Scientist: The target is a DUF5069 domain-containing protein from Verrucomicrobiota, possibly just one domain of it: MRPNSAFSLNETDALRRILCTNALNFDLEVATEYHSYSQGMRHYTYQDSFKKLYAKSVELYRSGNMDKSSWFDANELAFIAENGWRVQDFFDYGEDQVHGGEPSYEIAQSIEQVRRDYFLHIQKSNTSEHRIEAAALPPKPEAVDGIEWLPRIIQKAIGKLKGELCEEIMYCCGGDRNFLQTHDIHPAEFLRLVWANMDNHQAIIDFVKSRSPIVKS

The starting design is an 88-residue minibinder: DIEEAFQAALKTNATRAIYRMYRLYLKLREARENGDGSPEEYLKILLNFLAGDDGGDLLESPDFDPELFFAFLREFFTDEDLAAVFAR

Backbone model:
Amino acid sequence: MRPNSAFSLNETDALRRILCTNALNFDLEVATEYHSYSQGMRHYTYQDSFKKLYAKSVELYRSGNMDKSSWFDANELAFIAENGWRVQDFFDYGEDQVHGGEPSYEIAQSIEQVRRDYFLHIQKSNTSEHRIEAAALPPKPEAVDGIEWLPRIIQKAIGKLKGELCEEIMYCCGGDRNFLQTHDIHPAEFLRLVWANMDNHQAIIDFVKSRSPIVKS
Amino acid sequence: DIEEAFQAALKTNATRAIYRMYRLYLKLREARENGDGSPEEYLKILLNFLAGDDGGDLLESPDFDPELFFAFLREFFTDEDLAAVFAR
Repeated sequence: MRPNSAFSLNETDALRRILCTNALNFDLEVATEYHSYSQGMRHYTYQDSFKKLYAKSVELYRSGNMDKSSWFDANELAFIAENGWRVQDFFDYGEDQVHGGEPSYEIAQSIEQVRRDYFLHIQKSNTSEHRIEAAALPPKPEAVDGIEWLPRIIQKAIGKLKGELCEEIMYCCGGDRNFLQTHDIHPAEFLRLVWANMDNHQAIIDFVKSRSPIVKS
Repeated sequence: DIEEAFQAALKTNATRAIYRMYRLYLKLREARENGDGSPEEYLKILLNFLAGDDGGDLLESPDFDPELFFAFLREFFTDEDLAAVFAR
């Protein structure tokens, strides 16, 4: 994703062609790490950096810093953008963690893995320009088959997968967590369910109906 | 001064409600400062806040401060507009 100022793309390409071995490609990239054409993106270890930014968000919110535009430096912002996330996602996690202790880090990471996978592999790293206005979502009391909240959380899940939620909407907000806990559905599981049934919402509704509300087990 | 009131509230009683009110205030202020701050844009900001995950819970929070809330909204809205929005 990053440009390579000390090193021309022509030099990089010529060297790669001349040497034409897997090992020499790594040597060339080490020599040009500042410039980055998208060479710095990590897929196996990306969550190490995610964890650091999550922890930073919690600490910044706890300290009273509400200016999220100041939270992250240019490298951190690039990391967020290349994974299909928003600064607002980290702000929301920091806020909910500080005030309510939820969602856990593990749940937040799981949700963002699913969003990241959709961004990278369905959207091909192309950010959607569409944004869902909060006033256009199904209202909170709207129900389908007697299940309140379900129309709303389906649309929020679609927006989360596509990166189209406005700042006023957080997937896995307190209301979403209450709904998902009641139906014993993990927030990341619900995202995958919606992803698999994006053109067949009845399958989503049927799935939720098949999960009995947890009263006390 | 609204900014001073928020800073005092954040230092003495930093609740989720106060942070959410402050973020709404900052968004309205930014709209005004950008020179695009029309009554219609302010109304759109307020309605999206109320329909969002932040706003729906705010008015029912035990930490909600209606004096502060309406004090800053009166910088952007007439009493008639506020009555129309909150009469429902």

What does the site look like?

Colleague: It is highly charged. On binder helix 2, Arg16, Arg20, Arg23 and Lys27 meet the target's Glu95, Asp96, Glu167 and Glu168, while Tyr19 rests against target Tyr61, Met66 and His99. On helix 3, Lys44, Asn48 and Ala51 line up along target Glu133 to Ala135. Further on, the binder's Asp53 pairs with target Arg152 and Lys156, its Asp54 lies near target Glu95, and its Asp57 pairs with target Lys140.

These structures, and whether each mutation helps or hurts binding, are computed predictions that no measurement has checked.

Scientist: What does the first trial, alanine 14 to glycine, do for the binder?

Colleague: It scores about level with the start, which remains the working design. Either loop residue only grazes target His99. Binder Arg20 loses its salt bridge to target Glu95, at no evident cost.

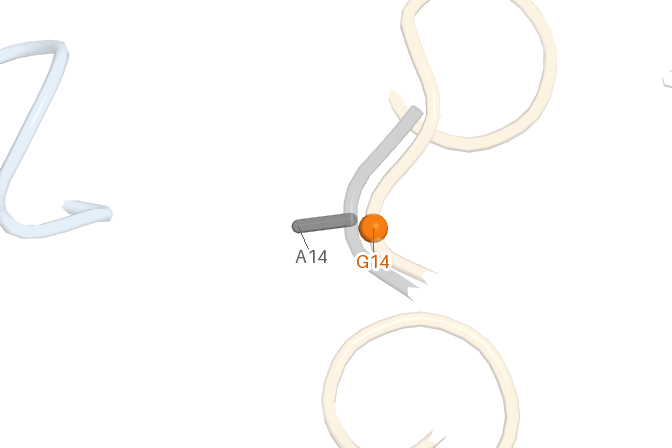
Alanine 14 to glycine, with the old side chain gray and the new orange; target residues are blue in close-ups, though none is near enough here. Only one of the repeated predictions is pictured each time, with dashes for its possible hydrogen bonds; the text goes by what most predictions agree on, which may be fewer bonds.

Scientist: And threonine 15 to histidine with lysine 27 to alanine?

Colleague: That pair scores below the working design. Loop position 15 still just brushes target His99, but alanine cannot replace the lysine's salt bridges to target Glu167 and Glu168. Binder Arg23 also loses its bridge to target Glu95. The lost charge pairing is the likely cause, though neither mutation is tested alone.

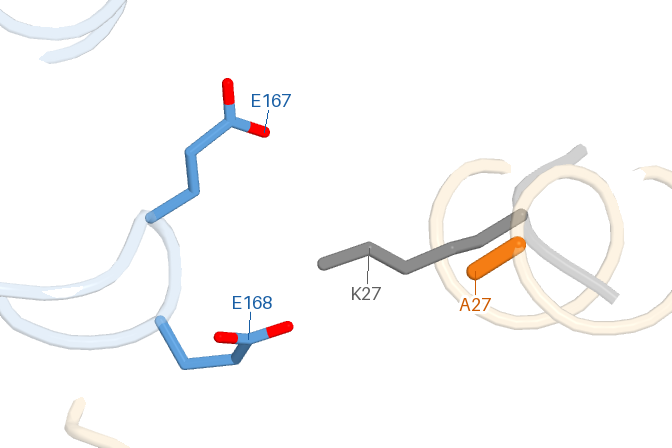
Lysine 27 to alanine, with target Glu167 and Glu168.

Scientist: How does alanine 51 to tryptophan fare?

Colleague: It scores below the working design. Like alanine, tryptophan lies against target Ala134 and Ala135 and hydrogen-bonds through its backbone to target Arg152. However, binder Asn48 loses its hydrogen bond to the backbone of target Ala135, so the large ring may disturb its neighbor's fit.

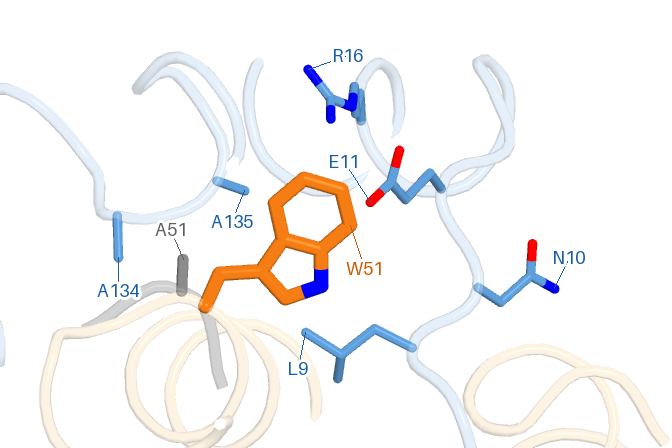
Alanine 51 to tryptophan, with the old binder overlaid on the new pose, near target residues including Ala134 and Ala135.

Scientist: What about arginine 16 to methionine with tyrosine 19 to phenylalanine?

Colleague: This scores on a par with the working design, so neither is kept. Methionine gives up the salt bridge to target Asp96, stays against target His99 and adds contact with target Glu95. Phenylalanine keeps tyrosine's partners, which suggests the hydroxyl is dispensable.

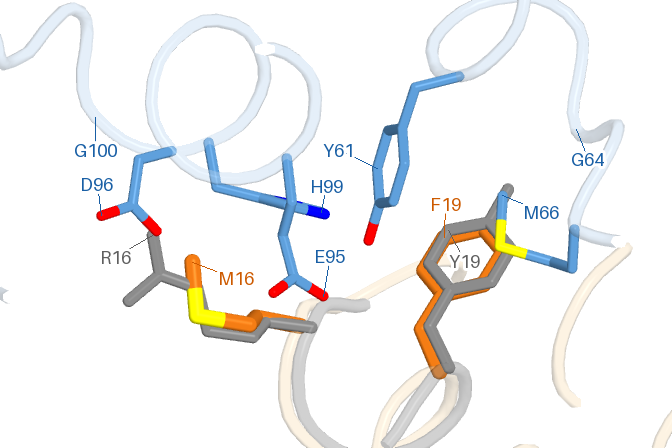
Arginine 16 to methionine and tyrosine 19 to phenylalanine, with target Tyr61, Met66, Glu95, Asp96 and His99.

Scientist: Suppose we change alanine 51 to arginine and aspartate 53 to glutamate?

Colleague: The result scores below the working design. Arginine keeps alanine's contacts and adds hydrogen bonds to the target backbone at Ala135 and Leu137. In the following loop, glutamate still pairs with target Lys156 but loses target Arg152. Its extra carbon may misplace the charge, although the bulkier residue at 51 could also be responsible.

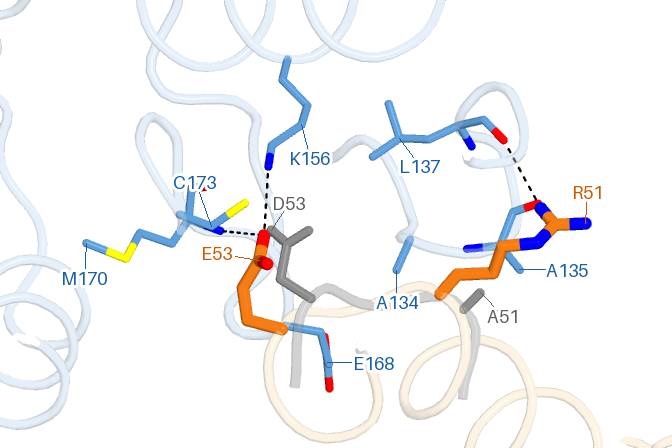
Alanine 51 to arginine and aspartate 53 to glutamate, with target Ala135, Leu137, Lys156 and Met170.

Scientist: Where does arginine 23 to tyrosine with asparagine 48 to arginine land?

Colleague: It scores about even, and the working design stands. Tyrosine stays against target Phe91 and exchanges the bridge to target Glu95 for hydrogen bonds to target Lys68 and Gln88. The new arginine bridges to target Glu133 and touches target Glu168, but lacks asparagine's bonds to the target backbone.

Elsewhere, binder Lys27, Lys44 and Ala51 lose their links to target Glu168, Glu133 and Arg152, respectively, and Lys27 sits near the like charge of target Lys68. Gains and losses may cancel.

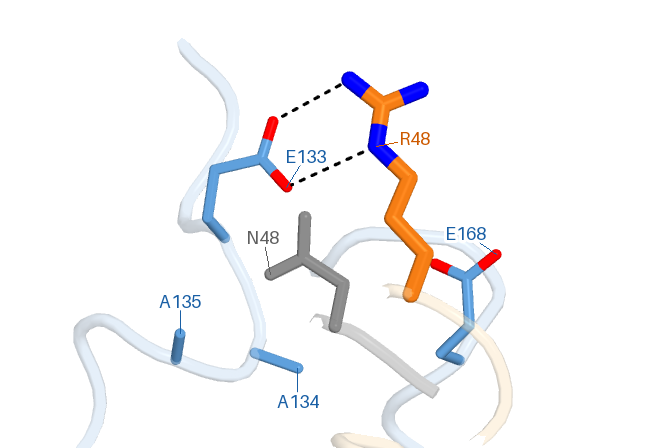
Asparagine 48 to arginine, with target Glu133, Ala134, Ala135 and Glu168.

Scientist: And threonine 15 to alanine?

Colleague: It scores level and is not carried forward. Both residues only skim target His99. Binder Tyr19 parts from that histidine, and binder Lys27 from target Glu167, without a clear penalty.

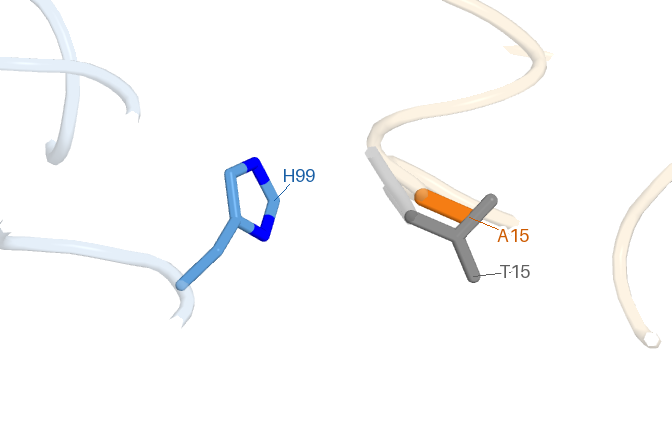
Threonine 15 to alanine, with target His99.

Scientist: What comes of alanine 14 to serine?

Colleague: This trial scores about the same as the working design, which stays. The added hydroxyl finds no steady target partner, and contact with target His99 remains marginal.

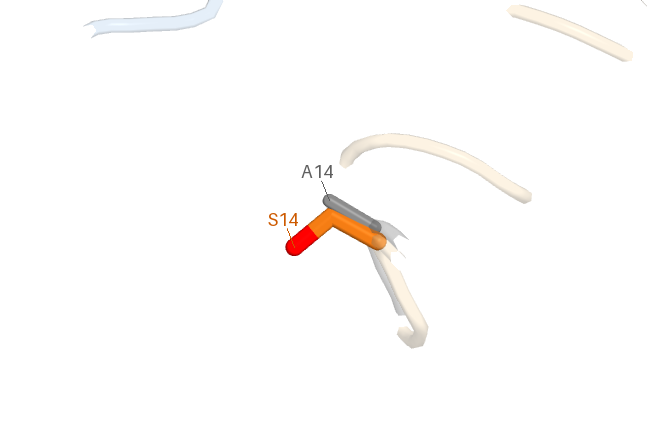
Alanine 14 to serine, with no target residue near enough to draw.

Scientist: How about tyrosine 19 to tryptophan with glycine 56 to alanine?

Colleague: Together they score level, so both are set aside. Tryptophan keeps target Met66 but loses target Tyr61 and His99. On helix 4, alanine settles against target Lys140, which glycine hardly reaches. The effects might offset each other, or both might be small.

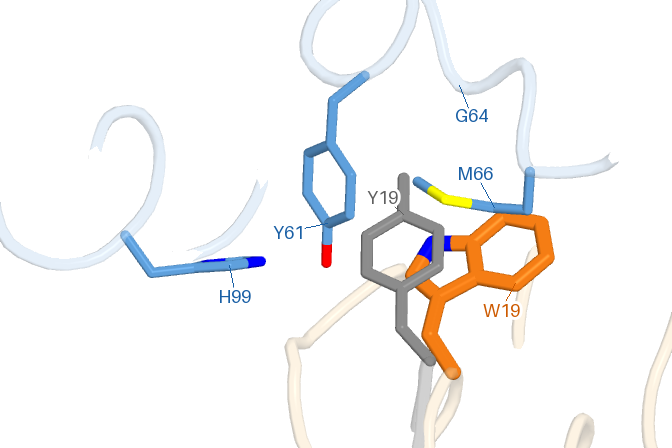
Tyrosine 19 to tryptophan, with target Tyr61, Gly64, Met66 and His99.

Scientist: And lysine 44 to arginine with asparagine 48 to leucine?

Colleague: That scores far below the working design. Despite its positive charge, arginine does not hold lysine's bridge to target Glu133. Leucine's side chain cannot make asparagine's hydrogen bonds to that glutamate or to the backbone of target Ala134 and Ala135, and it only grazes the surface.

Helix 3 probably loses its polar anchor. The earlier variant with arginine at 48 still holds target Glu133, which may be why it is tolerated. Neither mutation here can be blamed alone.

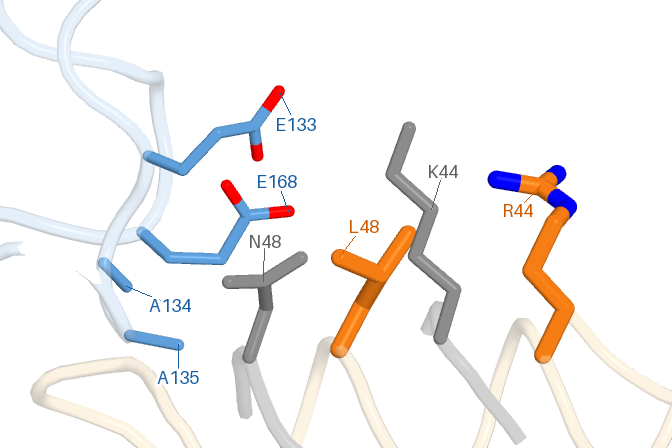
Lysine 44 to arginine and asparagine 48 to leucine, with target Glu133, Ala134, Ala135 and Glu168.

Scientist: What happens with aspartate 53 to glycine?

Colleague: It scores below the working design. Only the backbone hydrogen bond to target Glu168 survives. Gone are the bridges to target Arg152 and Lys156, the packing against target Ile169 and Cys173, and the bond to the backbone of target Met170. As a lone mutation, it argues that the aspartate matters, though glycine may also loosen the loop.

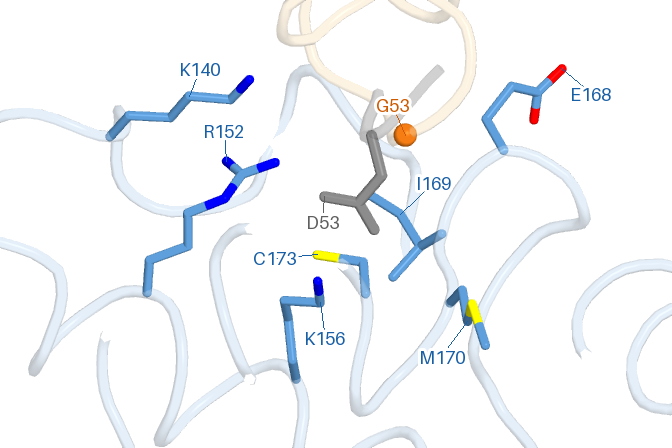
Aspartate 53 to glycine, with target Arg152, Lys156, Glu168, Ile169, Met170 and Cys173.

Scientist: And tyrosine 19 to histidine?

Colleague: This scores above the working design and replaces it. The smaller, polar ring keeps target Met66 while leaving target Tyr61 and His99. Tryptophan shows that same pattern in a trial with no gain, so the contacts do not explain the improvement.

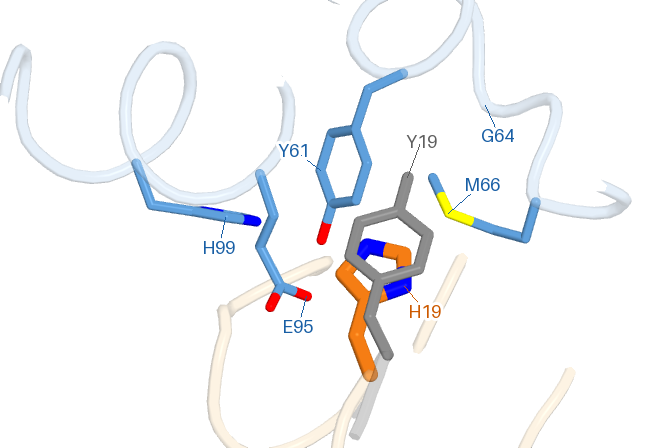
Tyrosine 19 to histidine, with target Tyr61, Met66, Glu95 and His99.

Scientist: With His19 in the binder, what does aspartate 36 to glutamate do?

Colleague: It scores even with the new working design and is dropped. Neither acid makes lasting contact with the target from this loop.

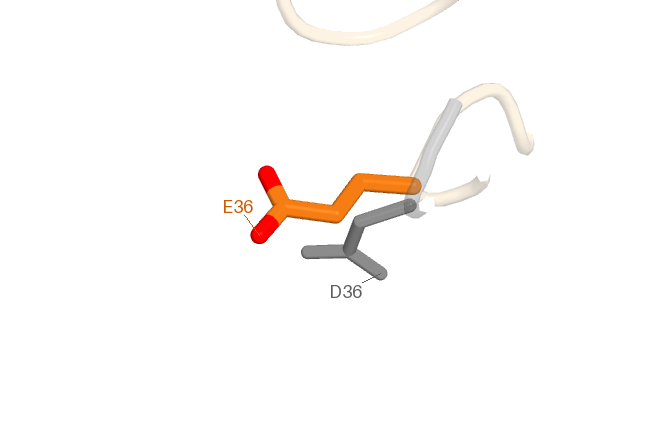
Aspartate 36 to glutamate, with no target residue close enough to show.

Scientist: What about isoleucine 45 to leucine with aspartate 54 to lysine?

Colleague: The pair scores above the working design, and both are carried forward. Position 45, on helix 3, has no stable target contact before or after. At loop position 54, aspartate sits near the like charge of target Glu95, whereas lysine bridges to target Asp92 and hydrogen-bonds to the backbone of target Glu167. Replacing repulsion with attraction plausibly explains the predicted gain, but no trial separates it from the leucine.

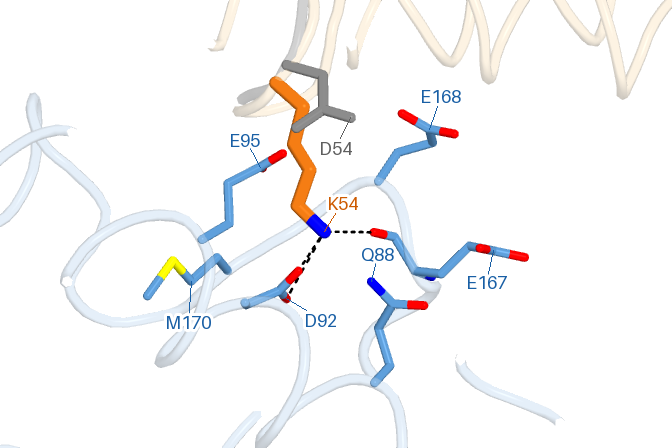
Aspartate 54 to lysine, with target Asp92, Glu95, Glu167 and Glu168.

Scientist: And aspartate 36 to glutamate on this background?

Colleague: Again it scores level, leaving the working design unchanged. The position still has no steady partner on the target.

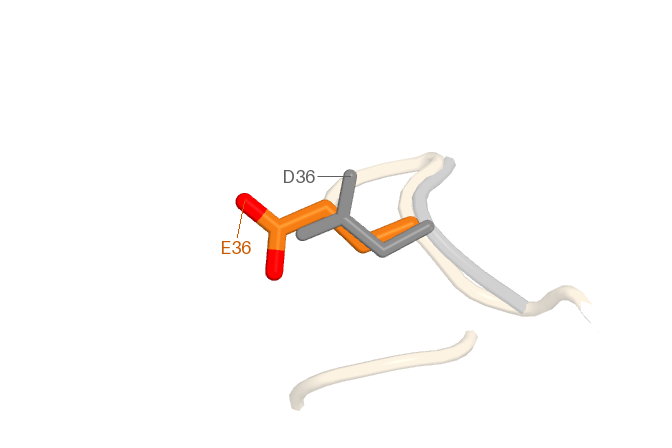
Aspartate 36 to glutamate, again with no target residue near enough to draw.

Scientist: Which design is best overall?

Colleague: The one carrying tyrosine 19 to histidine, isoleucine 45 to leucine and aspartate 54 to lysine. It scores far above the start, and its interface is predicted with confidence: DIEEAFQAALKTNATRAIHRMYRLYLKLREARENGDGSPEEYLKLLLNFLAGDKGGDLLESPDFDPELFFAFLREFFTDEDLAAVFAR

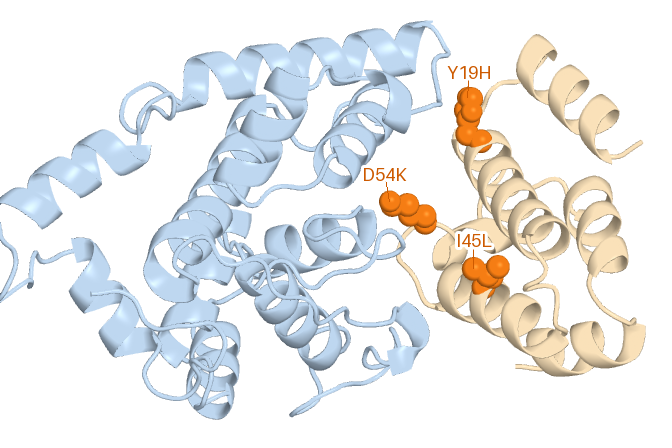
The final complex, with the target pale blue, the binder pale orange and side chains that differ from the start as orange spheres.

Scientist: So what does this target want from a binder?

Colleague: The predictions favor matching charge patch by patch. Binder Arg16, Arg20, Arg23 and Lys27 face the target's acids, although replacements at 16 and 23 that make other contacts are tolerated in paired trials. Lysine appears to suit binder position 54, beside target Asp92. Opposite the target's basic residues, the favored design keeps Asp53 for target Arg152 and Lys156, and the untested Asp57 for target Lys140.

On helix 3, the predictions favor polar partners for target Glu133 and the adjoining backbone, as Lys44 and Asn48 provide, with a small alanine at 51. At binder position 19, against target Met66, histidine does best among the rings tried.

They argue against bulk at binder position 51, removing or lengthening the acid at 53, stripping the charge from 27, and especially losing the polar contacts at 44 and 48 together, though several of these warnings rest on paired mutations. The single changes tried at 14, 15 and 36 offer little.